Mutating a minibinder against sorting nexin-3

The target is sorting nexin-3 from Fungi incertae sedis.

Target sequence: MNPPTRKEMPRPSRAFDTTTRLRPNDQSLDDQYGEPENYLEISVGMPVICQDKNGQYAEYEIECFTNIPLFKLEHSLVKRRYSDFVWLRKQLTKESERVTLPPLPPKVFFYQSLAKDVLKLRQEKLQIFLQIIAGHPLLQTGSKVLIPFIQDPNFNQDAYEM

Starting minibinder: SVSVEAFERLLRLLKEDDEAFDKLLEEILKEVVEEELGEEVDEEMKEKIVKEAFRQIRNHGKNSLLDFLDDPELLKKGFKEFVKHVRRQLQ

Predicted starting complex, target first:
């Protein structure tokens, strides 16, 4: 496939795989097409600047490709803003006192928040933040909010208020 | 001096009640301008700074206030720097 061993699954829907024909001595060809290694690929794109009655804001696109069964979708795209990540980090802290969470990129006041260097730093740091926490086994299994935040385009923060 | 509780309340009003938000925002800005700049500018300039800071936040800044939901102390510090920024724009 992707070179048979290289998975191009993230972008195309999988339904493999041609993959493979060349391994000798297998139990069966079906076994040759068996489970790939687990993978989780998360990216945060450069934002789109949006406008509503309260002014401008940046929306970052989270793209996720994974075969881990805990994640509901093999491929997902959602849009989130910086304040959504602030909310997420707060919720993860409430859910577990035992996991040390990475920092978010710095807060800036609104007249600086759409500057190119702020947007670029935020894109880079939010990607790192999300890659670390999404790959964390205790958060994958223990958090009620992490996976929906990454994958659910209809995610509603108010449903998780405590 | 302006309390952190006032900023917490401002954040709560942000999505709920535009009229209450506007009233509290103006009150906060008057207090911040007086505290930070009261010895440096006259009453006419204080009024200009308050009006312009209010206009900028209301028209352009409300979305970014959500970034501070977990840190109203930092929001207070941001307001102090913002009124100084507005003063520089007007001078």
């Amino acid at each position: 496939m992707n070179p048979p061993t290289r998975k191009e699954m993230p972008r195309p829907s999988r339904a493999f795989d041609t993959t493979t024909r060349l391994r000798p001595n297998d139990q069966s060809l079906d076994d040759q097409y068996g489970e790939p290694e687990n993978y989780l690929e998360i990216s945060v794109g450069m934002p789109v600047i949006c406008q509503d009655k309260n002014g401008q804001y940046a929306e970052y696109e989270i793209e996720c490709f994974t075969n881990i069964p805990l994640f509901k979708l093999e491929h997902s795209l959602v849009k989130r803003r910086y304040s959504d990540f602030v909310w997420l980090r707060k919720q993860l802290t409430k859910e577990s006192e035992r996991v040390t969470l990475p920092p978010l990129p710095p807060k800036v006041f609104f007249y600086q928040s759409l500057a190119k260097d702020v947007l670029k730093l935020r894109q880079e740091k939010l990607q790192i933040f999300l890659q670390i926490i999404a790959g964390h086994p205790l958060l994958q299994t223990g958090s009620k909010v992490l996976i929906p935040f990454i994958q659910d385009p209809n995610f509603n923060q108010d449903a998780y208020e405590m | 001096s302006v309390s952190v509780e006032a900023f917490e309340r401002l954040l709560r009003l942000l999505k709920e009640d535009d009229e209450a938000f506007d009233k509290l925002l103006e009150e906060i800005l008057k207090e911040v301008v007086e505290e930070e700049l009261g010895e440096e500018v006259d009453e006419e300039m204080k009024e200009k700074i308050v009006k312009e800071a209010f206009r900028q936040i209301r028209n352009h800044g409300k979305n970014s206030l959500l970034d501070f939901l977990d840190d109203p102390e930092l929001l207070k510090k941001g307001f102090k720097e913002f009124v100084k920024h507005v003063r520089r724009q007007l001078q």

Every structure and outcome here is a computed prediction, and none rests on a binding measurement.

Q: What does the mutation F68P do to the starting binder?

A: It gives a poorer predicted binder. F68, in helix 3, lies against target K107, V108 and F109, whereas proline reaches only target F110. Binder D67 also loses a backbone hydrogen bond with target K107. New backbone bonds form to target N54, but apparently do not compensate for replacing a broad ring with a residue that tends to distort helices. The start remains the working design.

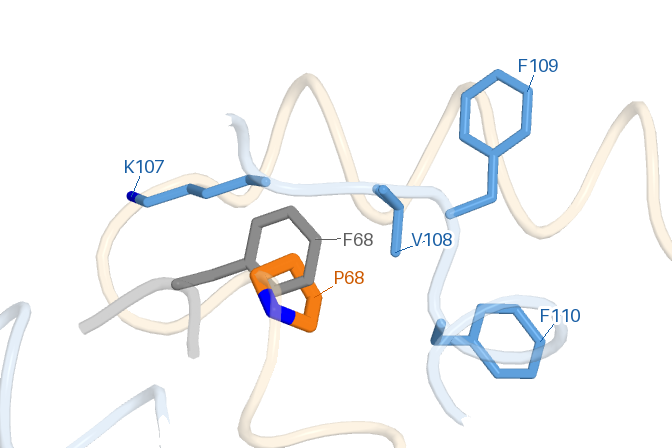
F68P beside target K107, V108, F109 and F110, with the old side chain gray, the new one orange and target residues blue. Throughout, dashed lines are the polar contacts of just the one model drawn; a bond that most other predictions lack is treated as absent in the text.

Q: How do N63R and D67M, both in helix 3, fare together?

A: The variant is inferior by the score and is set aside. N63 hydrogen-bonds to target D52, R81 and the G55 backbone. Arginine forms a salt bridge with target D52 but brings its positive charge close to target R81. M67 stays against target Y82 and K107, yet cannot keep the aspartate's salt bridge to target R122. Either change in charge could be responsible.

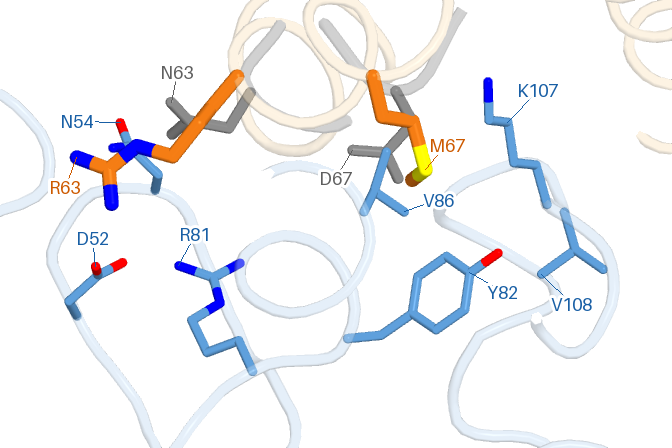
N63R and D67M, with the old binder laid onto the new pose, near target D52, R81, Y82 and K107.

Q: What happens with N59M and D67N in the same helix?

A: This variant is far less likely to bind, by the model, and is dropped. N59 only grazes target N54 and G55, while D67 pairs with target R122. No reliable complex is predicted, so the new contacts are unknown. Asparagine resembles aspartate without its charge, which suggests the charge matters, though N59M may contribute.

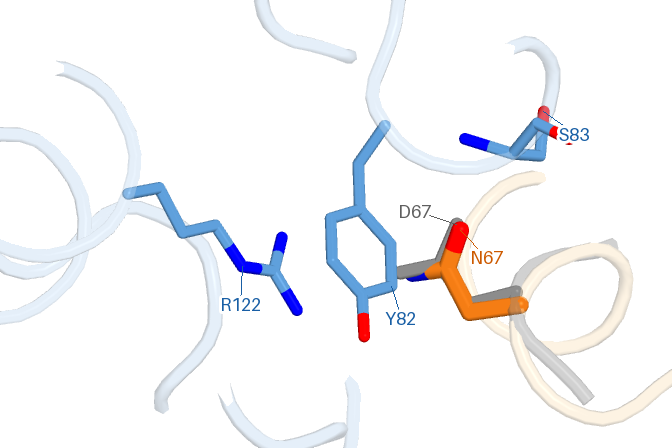
D67N with target Y82, S83 and R122.

Q: What is the effect of F82I, in helix 4?

A: The result is a better predicted binder, which becomes the working design. F82 touches target F109, F110 and Y111, while the smaller isoleucine meets only F110. Elsewhere, binder Q56 gains a hydrogen bond to target Y111, binder N63 gains one to the backbone of target Q56, and binder E81 reaches target F109. Binder F68 loses target V108, and binder L75 and F79 lose target F109. Less bulk may let the target's aromatic loop settle differently against the helices.

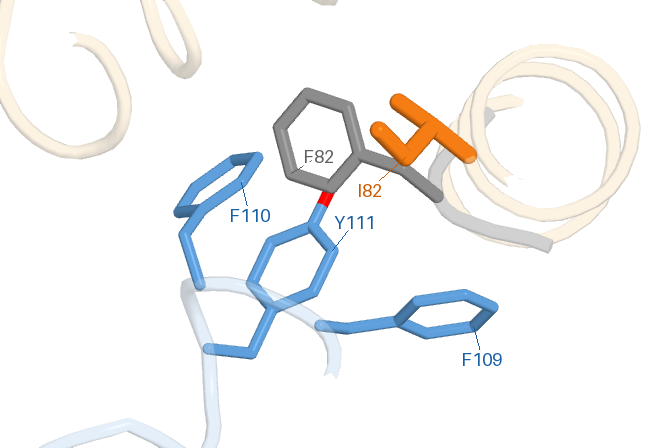
F82I facing target F109, F110 and Y111.

Q: How does D67S with L69F compare with this working design?

A: It is inferior by the score, so neither mutation is kept. L69, in the loop after helix 3, touches target W87, and phenylalanine extends that contact to target V86 and K90. S67 rests against target Y82 and S83 but lacks the bonds to target R122 and K107. The added nonpolar contact seems too little to offset those losses.

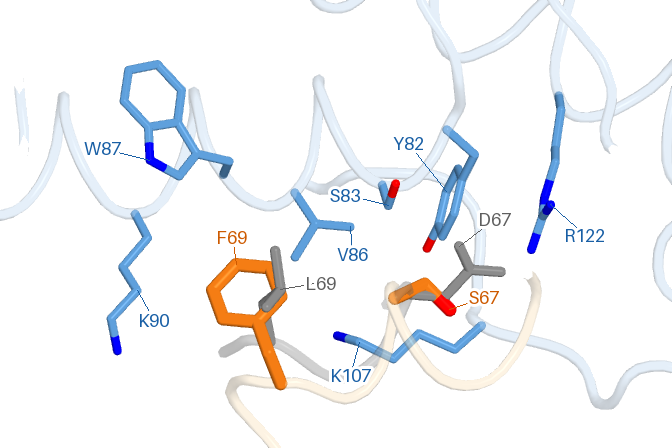
D67S and L69F among target Y82, S83, V86, W87, K90 and R122.

Q: And D67T on its own?

A: This is a far poorer predicted binder and is discarded. Like serine, threonine touches target Y82 and S83 and gives up the R122 salt bridge and the backbone bond with K107. Binder Q56 and S64 also lose their hydrogen bonds to target Y111 and S113, respectively. This variant isolates position 67, and the likeliest reading is that a small polar group cannot stand in for the negative charge.

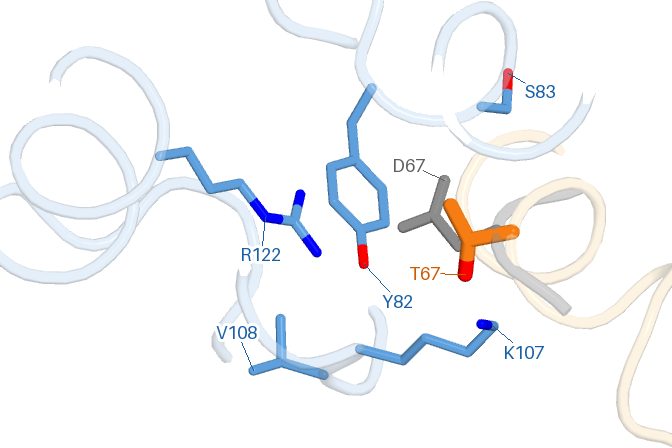
D67T near target Y82, S83, K107 and R122.

Q: What follows from combining L14H, in helix 1, with D67K?

A: By the model, the variant is far less likely to bind, and it goes no further. L14 has only a glancing contact with target N54. Lysine puts a positive charge where D67 pairs with target R122, so repulsion is plausible. The variant cannot be placed reliably, however, and the two effects are not separated.

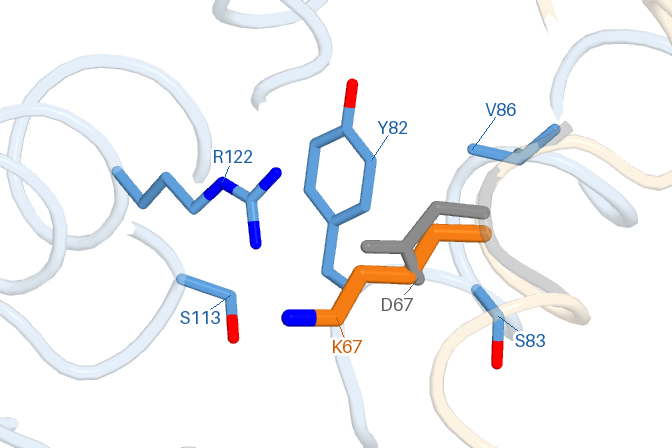
D67K, with the variant laid onto the earlier design's pose, near target Y82, S83 and R122.

Q: How does H85Y, in helix 4, perform?

A: It is inferior by the score, and histidine stays. Both rings lie against target Y111, so the direct contact does not explain the difference. Binder Q56 and S64 lose their hydrogen bonds to target Y111 and S113, perhaps because the larger ring nudges that loop.

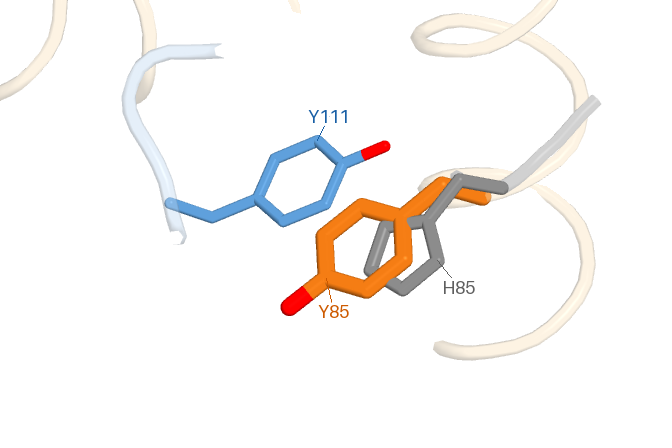
H85Y next to target Y111.

Q: What about D18E, in helix 2, together with L69Q?

A: The variant is more likely to bind, by the model, and both mutations join F82I in the working design. D18 forms a salt bridge with target K53, whereas E18 has no lasting contact. Q69 keeps the leucine's contact with target W87, adds target V86 and hydrogen-bonds to the backbone of target S83. Binder Q56 loses its bond to target Y111. Glutamine can lie along a nonpolar surface while its amide bonds to backbone, making it the more plausible contributor, but neither mutation is tested alone.

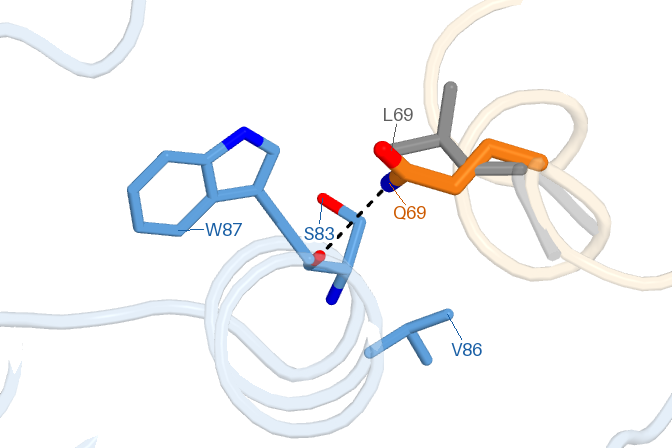
L69Q with target S83, V86 and W87.

Q: What do N63H and G78Q do as a pair?

A: They make a design that is superior by the score, and both are carried forward. H63 retains the asparagine's hydrogen bonds to target D52 and R81 and sits against target N54, G55 and Y57. Unlike arginine, a mostly neutral histidine may suit a site flanked by opposite charges. In helix 4, G78 hardly reaches target F109, while glutamine leans on that ring and hydrogen-bonds to the backbone of target F110. Nearby contacts shift: binder Q56 regains its bond to target Y111, binder Q56 and H60 leave target F110, and binder D67 loses its backbone bond with target K107. The gain cannot be assigned to either mutation alone.

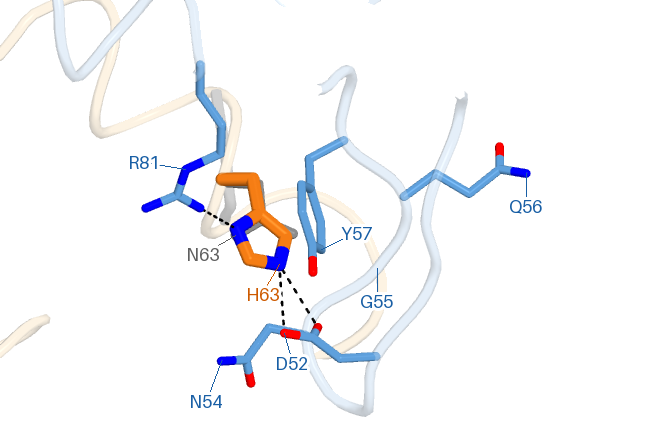
N63H amid target D52, N54, G55, Y57 and R81.

Q: How does the working design respond to Q56K and K62R in helix 3?

A: The variant is a poorer predicted binder and is not adopted. K56 still touches target Y111 but lacks the glutamine's hydrogen bond, and binder I82 shifts from target Y111 to F109. R62 keeps the lysine's contact with target N54 and adds a hydrogen bond. The losses at target Y111 may outweigh that addition.

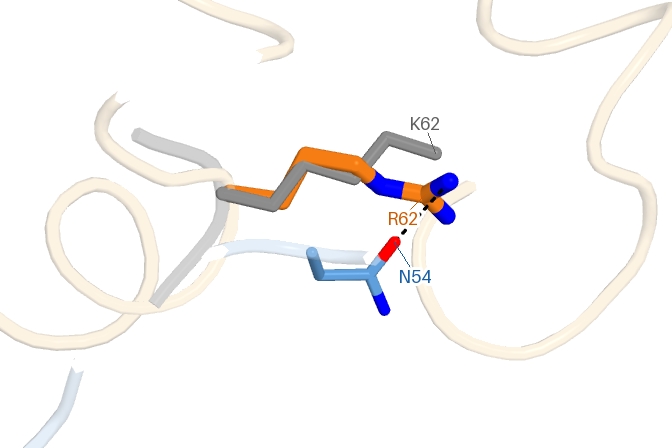
K62R beside target N54.

Q: What does K62F do by itself?

A: It is about level by the score, so lysine stays. Phenylalanine also rests against target N54, now with a hydrogen bond between the backbones. Binder H60 gains contacts with target F110 and Y111, while binder H85 loses target F109. Position 62 appears not to need a positive charge.

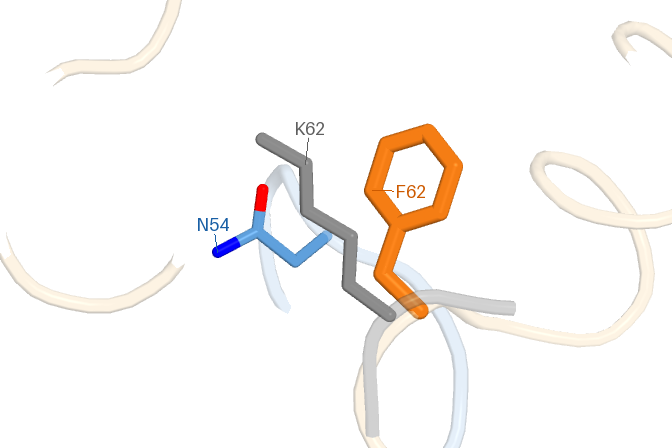
K62F beside target N54.

Q: What comes of K15R, in helix 1?

A: The variant is about as likely to bind, by the model, and the working design is unchanged. Lysine only brushes target Q157 and D158, and arginine only Q157. A swap that preserves charge at the rim probably has little to alter.

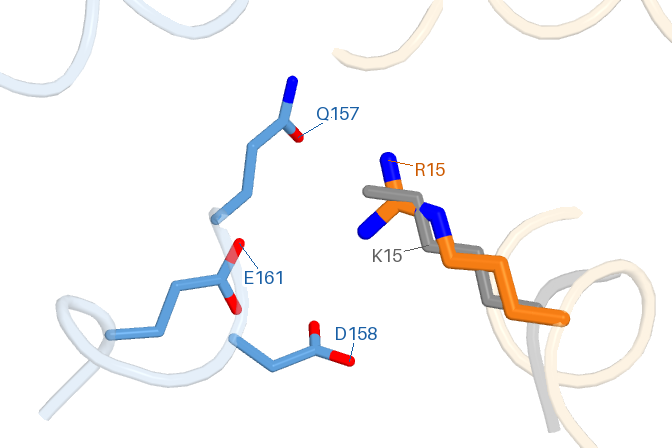
K15R near target Q157, D158 and E161.

Q: How does N59L with D67Y turn out?

A: It is far inferior by the score and is dropped. N59 is marginal to target K53, N54 and G55, while D67 touches target Y82 and pairs with target R122. There is no trustworthy complex to inspect. A bulky, neutral tyrosine cannot supply that salt bridge, which fits the other mutations at 67, although N59L may share the blame.

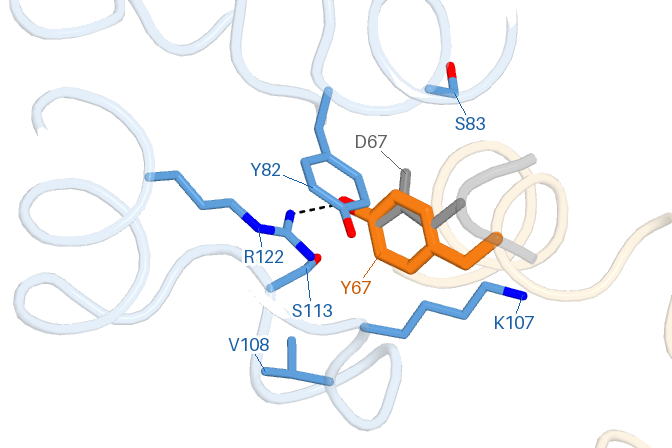
D67Y with target Y82, S83, K107 and R122.

Q: What is the result of F68V with Q78S?

A: The pair gives a far poorer predicted binder and is not kept. F68 lies against target K107, which valine scarcely reaches. S78 still touches target F109 but loses the glutamine's bond to the backbone of target F110. Binder Q69 also loses its hold on target S83, V86 and W87, though binder D67 gains a salt bridge with target R81. The shorter side chains may fail to span the interface, but their separate costs are unknown.

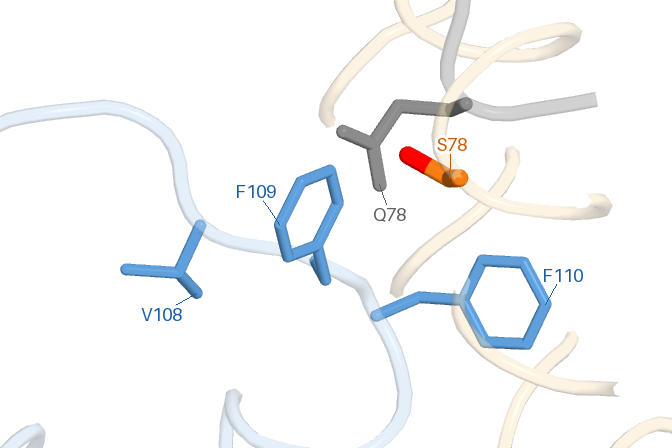
Q78S by target V108, F109 and F110.

The best design overall carries D18E, N63H, L69Q, G78Q and F82I. It is a far better predicted binder than the start, and its interface is modelled with confidence.

Final sequence: SVSVEAFERLLRLLKEDEEAFDKLLEEILKEVVEEELGEEVDEEMKEKIVKEAFRQIRNHGKHSLLDFQDDPELLKKQFKEIVKHVRRQLQ

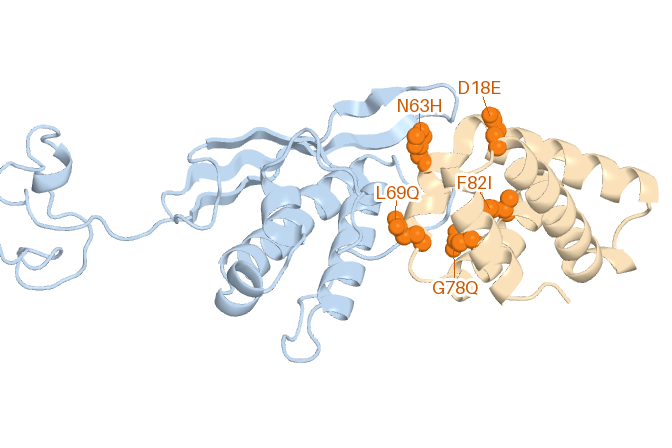
The final complex, with the target pale blue, the binder pale orange and side chains that differ from the start as orange spheres.

The predictions most clearly favor aspartate at binder position 67, against target Y82 and paired with target R122. Every variant that replaces it fares worse, though only D67T tests it alone. At binder 63 they favor a largely neutral hydrogen-bonding residue between target D52 and R81. Glutamines at binder 69 and 78 combine contact with nonpolar side chains and bonds to the target backbone, although each, like H63, arrives with another mutation.

Against target F109, F110 and Y111, the favored binder has isoleucine rather than phenylalanine at 82, histidine rather than tyrosine at 85, and a hydrogen-bonding glutamine at 56. It also keeps F68 and D70 against target K107. Binder positions 15 and 62 tolerate the single swaps tried. The predictions argue against removing the charge at 67 or putting proline at 68 and, less certainly, against arginine at 63 or shorter side chains at 68 and 78.